The target was the archaeal DNA-directed RNA polymerase subunit Rpo5: MTKKRFNILEHELVPEHVVLSKEEGERVLKMYNIDAQHLPKILTSDPVVKAIGAKKGDIIKVIRKSKTAEKAIAYRIVVEESGAVLKSRKS

The starting binder was an antibody Fv: VH: QVQLVQSGAEVKKPGASVKVSCKASGYIITDYTMNWMRQAPGQGLEWMGWISPGLEAIKYADKFQGRVTFTLDTSISTAYMELSRLRSDDTAVYYCARMLMGELPVLPYWGQGTLVTVSS VL: DVVMTQSPLSLPVTLGQPASISCRSSQSIVDSGGNTFLHWYLQKPGQSPQLLIYKISNRDSGVPDRFSGSGSGTDFTLKISRVEAEDVGVYYCMQYLEGTFTFGQGTKLEIK

Predicted complex (target, then binder):
Amino acid sequence: MTKKRFNILEHELVPEHVVLSKEEGERVLKMYNIDAQHLPKILTSDPVVKAIGAKKGDIIKVIRKSKTAEKAIAYRIVVEESGAVLKSRKS
Amino acid sequence: QVQLVQSGAEVKKPGASVKVSCKASGYIITDYTMNWMRQAPGQGLEWMGWISPGLEAIKYADKFQGRVTFTLDTSISTAYMELSRLRSDDTAVYYCARMLMGELPVLPYWGQGTLVTVSS
Amino acid sequence: DVVMTQSPLSLPVTLGQPASISCRSSQSIVDSGGNTFLHWYLQKPGQSPQLLIYKISNRDSGVPDRFSGSGSGTDFTLKISRVEAEDVGVYYCMQYLEGTFTFGQGTKLEIK
């Protein structure tokens, strides 16, 4: 079994991912006055999405530790692969 | 030690454009929302809008919609504000400020300000 | 749009005396999650604004305890229990609601 050299970097670089409830997601969208469809996307096939059990249509809060002890927060909407990623396989 | 260092003062004629830079250090510029404000001489602060990489969204205050553009150059950790079709009443000090994320929308870190003078 | 109205606009104070600044919103600024994002800033002469109080009553790190904030709904107050020379400048309230920040007009505090 080969050693996975990216596992160490992934552990150190993988921020916390929290699945928001429907109510929490709606509050975030309202707080910024934005539409869910305009959030940055993350695929249902993403290893992190699978690991936290997130489903299509869920909003994920991504929390990264800042150097200043402050939290950096981003949001993603979970979408299915609808052909974009699958079509790139040729090598 | 978050720092925001803005570009130097500018003198412009009416009808021109100005592009003010805000170089960020001490954090990753794509992790936080950047806001822009201005302050005309002897006047109060006025919010112009924000750019949020984490939301992939931009908001412009209604007053500036159609004349202002926010961009980022992440390779040099720099935010930009461009204001077009300048008028004399656009003379102001322009500030960038970094927002904490959405659970606490507050502006704890400000640039030093950039004076833009619009004169005919 | 939310309008923030400060009073007074000019506030001369004797050193060591208290000061009080009012900020009033044109409508409730309580958001759908029950939060009130009302903040206070000081702009000292020749400087950028600095955060004093966030979320009505929380002092930012390093802010002296002579500064306090209070209020609810549409009516907010910043108090300085004993004014010092370093407190000179313009005080702004700022609110955030649904994607938009709005400032009050500012209150200029001067030592008489």

The site combined a helical segment bearing K30, M31 and Y32 with a strand running from E70 through Y75. Its hydrophobic side chains, including M31, Y32, I34 and I73, were accompanied by the charged K61, R64 and E70. The light chain met the helix, while the heavy chain reached across both elements.

Binder residues carry H: or L: for the heavy or light chain, target residues have no prefix, and numbering is sequential along each chain. All structures and outcomes were computed rather than measured, so every statement about binding is a prediction from a modelled interface. Each candidate was made from, and compared with, the best design so far, called the template.

## Candidate 1: H:G102A

H:G102A, in CDR-H3, was predicted to be advantageous and entered the template. Alanine kept the backbone hydrogen bond to target Y32 and added a methyl group against I73, where H:E103 also replaced H:M101 as a packing partner. Better cover of this hydrophobic residue, or a stiffer loop, could explain the gain.

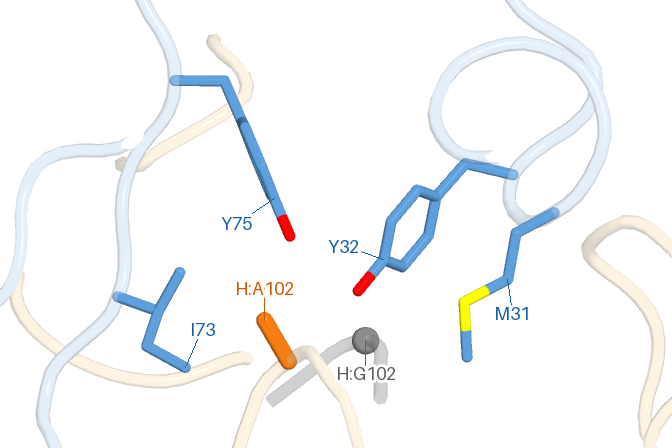
H:G102A, with the old residue gray, the new one orange, and target M31, Y32, I73 and Y75 blue. Each close-up shows one of several predicted models, with close polar atoms joined by dashes; some don't hold up in repeat predictions, and the text doesn't count them.

## Candidate 2: H:R98T

At the base of CDR-H3, H:R98T was predicted to be damaging. Arginine had formed a salt bridge with E70, which the short, neutral threonine could not replace. H:Y109 also lost its hydrogen bond and packing with E70, suggesting that the arginine organized its neighbours around that acid.

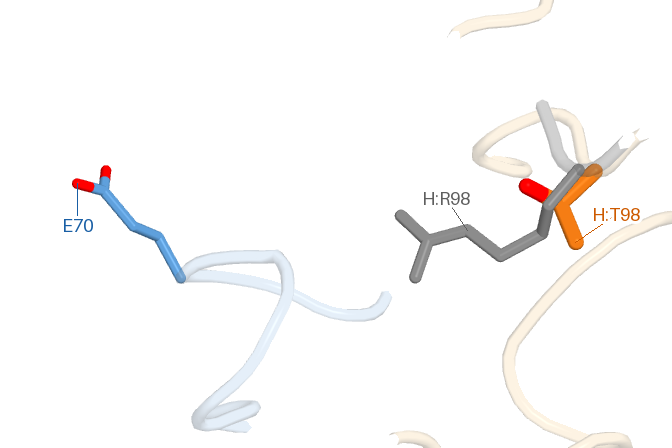
H:R98T beside target E70.

## Candidate 3: H:Y32N

The CDR-H1 change H:Y32N was predicted to be damaging. The tyrosine had lain along E70, K71 and A72 and hydrogen-bonded to the E70 backbone. Asparagine made no lasting contact, probably because it lacked the reach and flat surface to cover the strand.

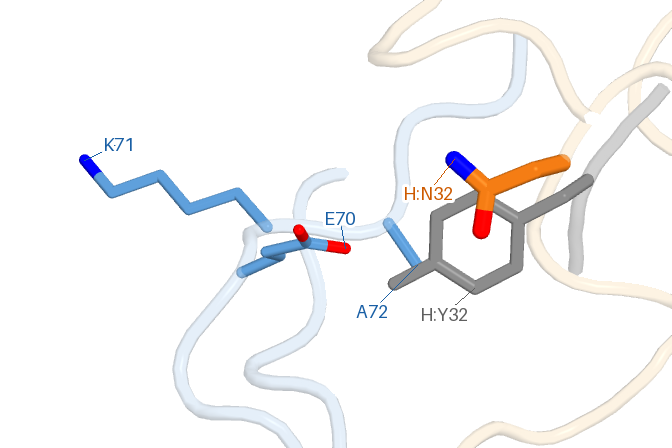
H:Y32N with target E70, K71 and A72.

## Candidate 4: H:E103W

H:E103W, in CDR-H3, was predicted to be severely damaging. Glutamate had paired with K61 and rested against I73. The variant could not be placed reliably on the target, so its contacts were unknown, but losing the charge and adding a bulky ring were both plausible causes.

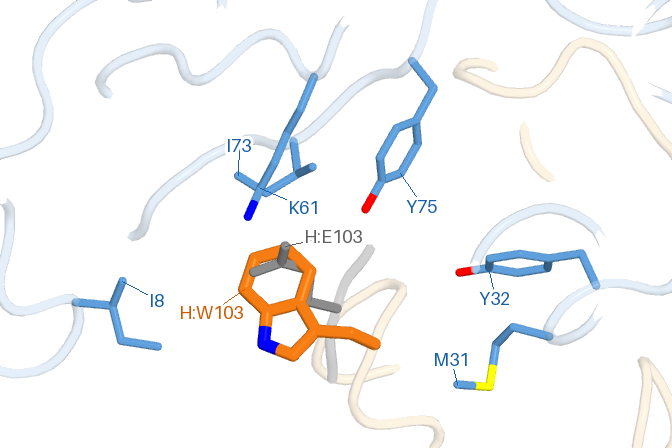
H:E103W among target residues including K61, I73 and Y75.

## Candidate 5: H:L55Q

In CDR-H2, H:L55Q was predicted to be strongly damaging. Leucine had sat against target Y32 and Y75, and with glutamine no trustworthy arrangement of the complex emerged. A polar amide was presumably a poor match for those aromatic surfaces.

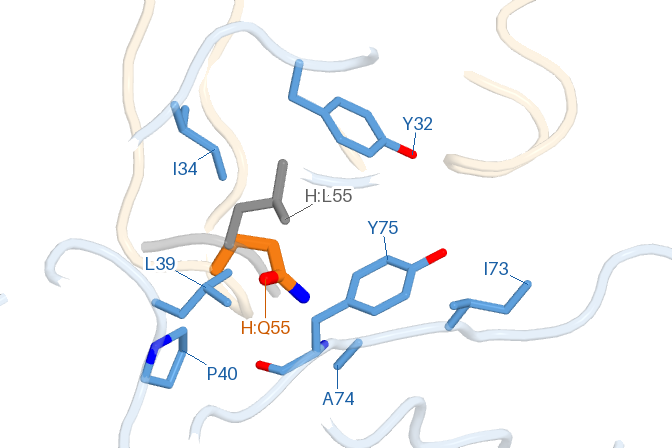
H:L55Q laid onto the earlier design's pose, with target residues including Y32, I34 and Y75.

## Candidate 6: L:Y96F

Removing a hydroxyl from CDR-L3 with L:Y96F was predicted to be advantageous, and the change was carried forward. The hydrogen bond to the M31 backbone gave way to ring packing against M31 and target Y32. H:W50 and H:M99 also met that tyrosine, and H:G54 gained a backbone hydrogen bond with Y75, although H:P105 lost its packing with M31 and L:E98 with K30. Nonpolar contact with the helix seemed to be worth more than the hydroxyl's bond.

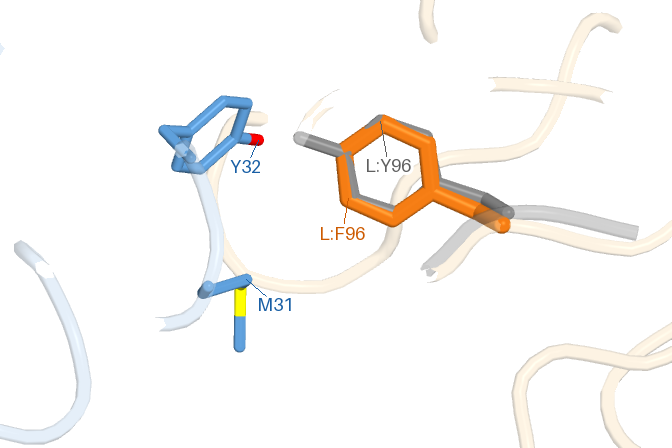
L:Y96F beside target M31 and Y32.

## Candidate 7: H:Y32A/H:L55V

Together, H:Y32A/H:L55V were predicted to be severely damaging. Alanine gave up the tyrosine's hydrogen bonds to S66 and the E70 backbone, along with its packing on the strand. Valine kept I34 and reached L39 but lost target Y32 and Y75. Both smaller side chains probably left surface uncovered, though their shares of the loss could not be separated.

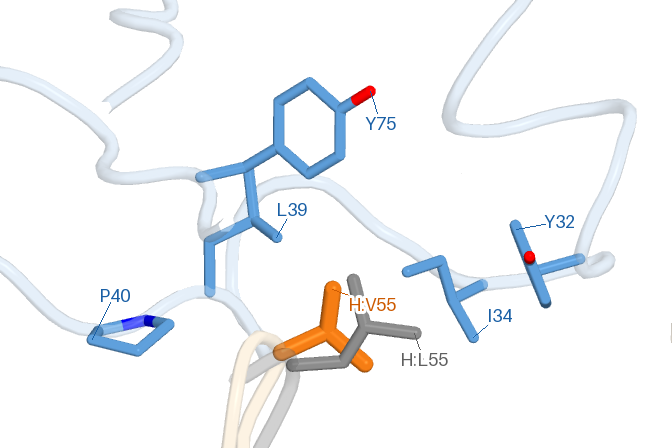
H:L55V with target Y32, I34, L39, P40 and Y75.

## Candidate 8: L:F96I

L:F96I was predicted to be highly damaging. Phenylalanine had lain against M31 and target Y32, whereas the isoleucine variant had no dependable placement. Since tyrosine and phenylalanine had both supported a complex, this position appeared to need an aromatic ring, with hydrophobicity alone insufficient.

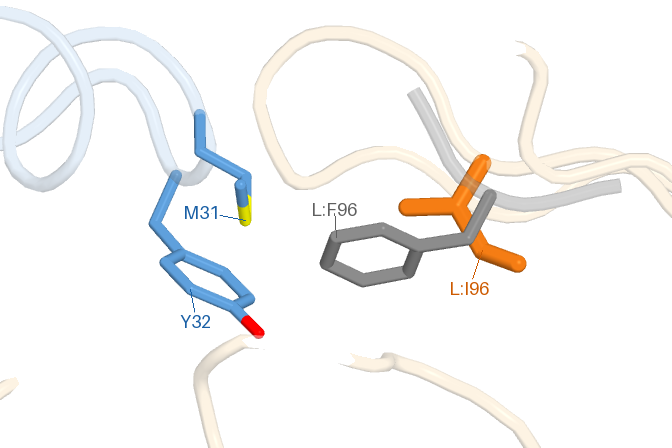
L:F96I next to target M31 and Y32.

## Candidate 9: H:W50L

The CDR-H2 change H:W50L was predicted to be tolerated, ranking about level with the template, which kept tryptophan. Leucine lost the contact with target Y32, and H:Y32 lost its bond to S66. Meanwhile H:K59 bonded to the backbone of target Y32 and H:M101 met E70. Either these shifts compensated, or the indole had contributed little.

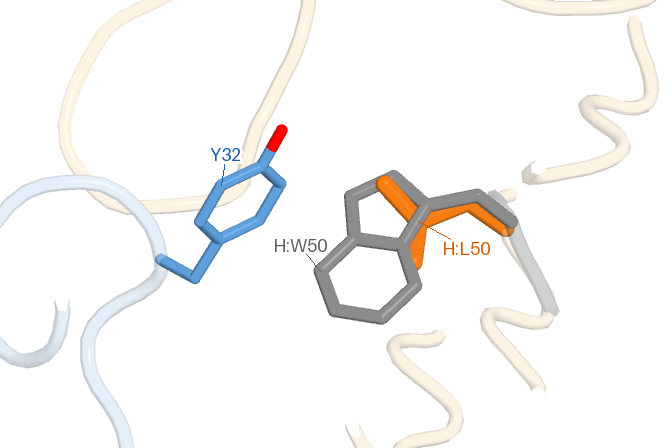
H:W50L beside target Y32.

## Candidate 10: H:E56V

H:E56V, also in CDR-H2, was predicted to be damaging. Glutamate and valine both leaned against P40 in a target loop, so the contacts did not explain the difference.

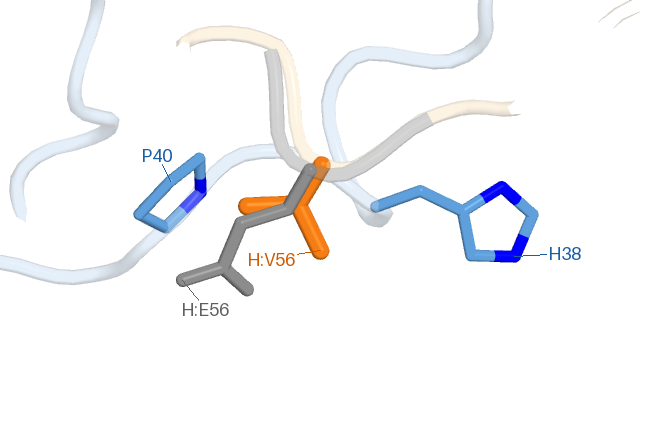
H:E56V with target H38 and P40.

## Candidate 11: H:M101N/H:A102L

The CDR-H3 pair H:M101N/H:A102L was predicted to be advantageous, and both changes joined the template. Asparagine touched I73, whereas methionine had touched K71. Leucine retained the backbone hydrogen bond to target Y32 and extended its packing from I73 to target Y32 and Y75. Fuller cover of this patch may have outweighed the packing lost between H:Y32 and E70 and between H:M99 and target Y32, but neither change was tested alone.

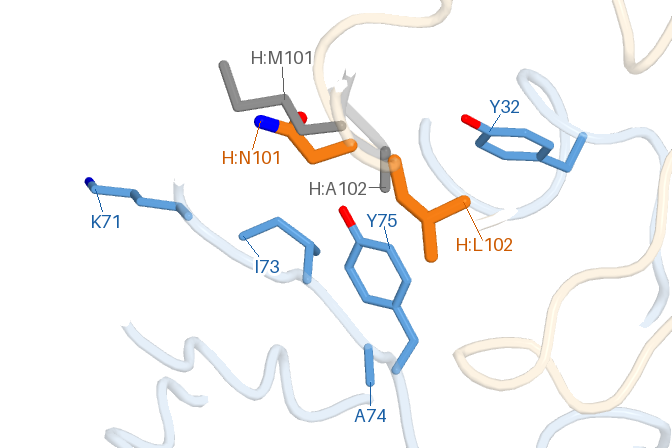
H:M101N/H:A102L with target Y32, K71, I73, A74 and Y75.

## Candidate 12: H:R98Y

H:R98Y was predicted to be damaging. Tyrosine found no stable partner in place of the E70 salt bridge, and H:Y32 lost its packing against K71 and A72. With both a small and a large neutral residue falling short here, the positive charge was probably what mattered.

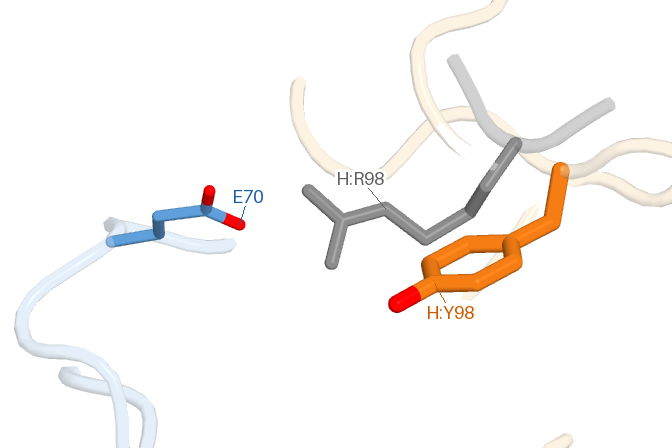
H:R98Y beside target E70.

## Candidate 13: L:D31N

In CDR-L1, L:D31N was predicted to be tolerated, with essentially no effect, and was not adopted. Aspartate and asparagine each only grazed M31, consistent with a peripheral position where the charge mattered little.

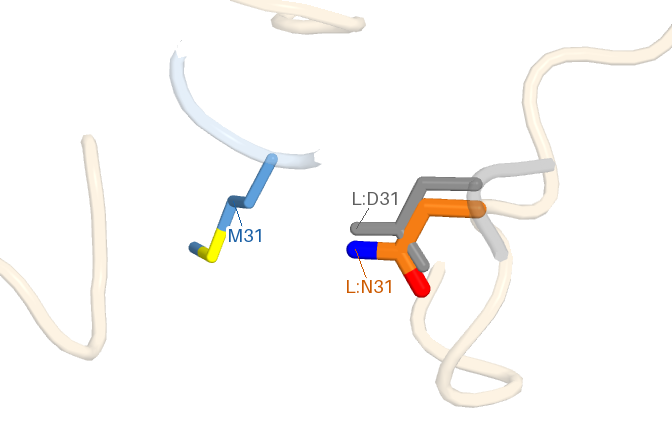
L:D31N near target M31.

## Candidate 14: H:L102Y/L:L97M

The combination H:L102Y/L:L97M was predicted to be damaging. Tyrosine kept the same partners as leucine, while the CDR-L3 residue merely brushed M31 before and after. However, H:G54 lost its backbone bond with Y75, and H:Y32 its contact with K71. The larger ring may have nudged the heavy chain off the strand, although an effect of the methionine could not be excluded.

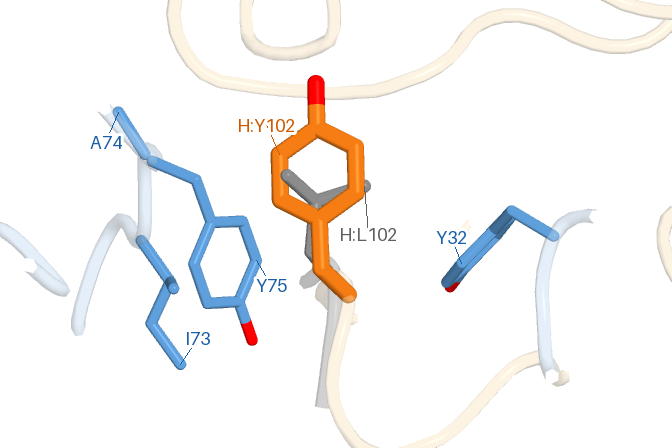
H:L102Y with target Y32, I73, A74 and Y75.

## Candidate 15: H:N101S/H:L102V

H:N101S/H:L102V was predicted to be severely damaging. Serine lost the I73 contact and only skimmed target Y32, while valine kept the backbone bond and all of leucine's partners. The shorter, β-branched valine may have fitted less snugly, but the modest contact differences neither explained so large a drop nor assigned it to either change.

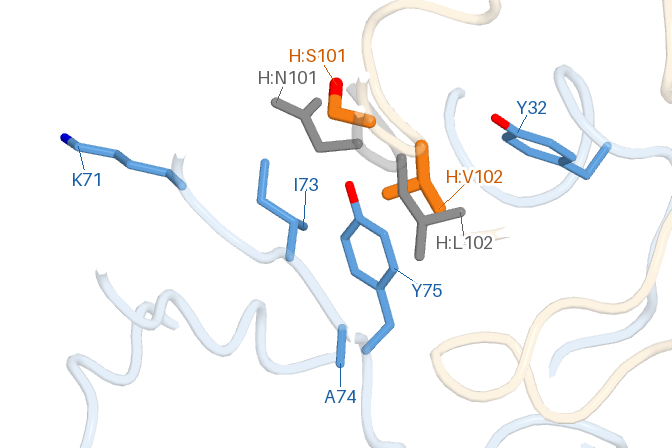
H:N101S/H:L102V with target Y32, K71, I73, A74 and Y75.

## The best design and what the target favored

Candidate 11 was the best overall, differing from the start by H:M101N/H:G102L/L:Y96F. It ranked far above the starting design in predicted binding, and its interface was modelled with confidence.

Its sequence was: VH: QVQLVQSGAEVKKPGASVKVSCKASGYIITDYTMNWMRQAPGQGLEWMGWISPGLEAIKYADKFQGRVTFTLDTSISTAYMELSRLRSDDTAVYYCARMLNLELPVLPYWGQGTLVTVSS VL: DVVMTQSPLSLPVTLGQPASISCRSSQSIVDSGGNTFLHWYLQKPGQSPQLLIYKISNRDSGVPDRFSGSGSGTDFTLKISRVEAEDVGVYYCMQFLEGTFTFGQGTKLEIK

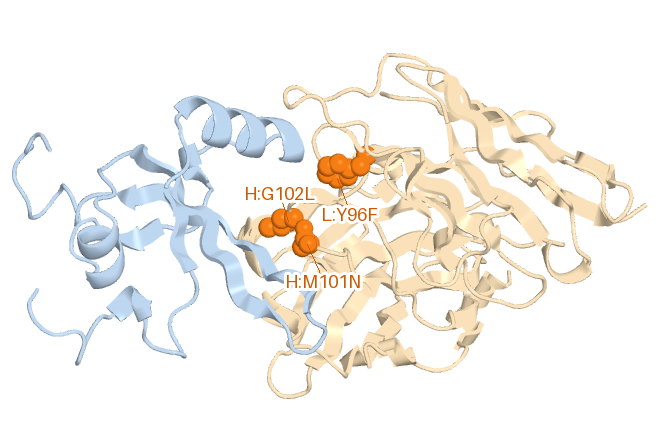
The whole final complex, with the target pale blue, the binder pale orange and the side chains that differ from the start as orange spheres.

The predictions favored well-fitted nonpolar side chains over target M31, Y32, I73 and Y75: phenylalanine at L:96, leucine at H:55, and leucine at H:102 alongside asparagine at H:101. Around that core they favored complementary charges, with arginine at H:98 facing E70 and glutamate at H:103 facing K61, plus a tyrosine at H:32 lying along the strand. Glutamate was also preferred to valine at H:56 for unclear reasons, whereas H:50 and L:31 each accepted the one substitute tried.

They argued against giving up either of those salt bridges, putting a polar residue at H:55, or removing the ring at H:32 or L:96. Valine at H:55 and valine or tyrosine at H:102 also looked unfavorable, though each was seen only in a paired change. On this surface, the shape of a hydrophobic side chain appeared to matter as much as its hydrophobicity.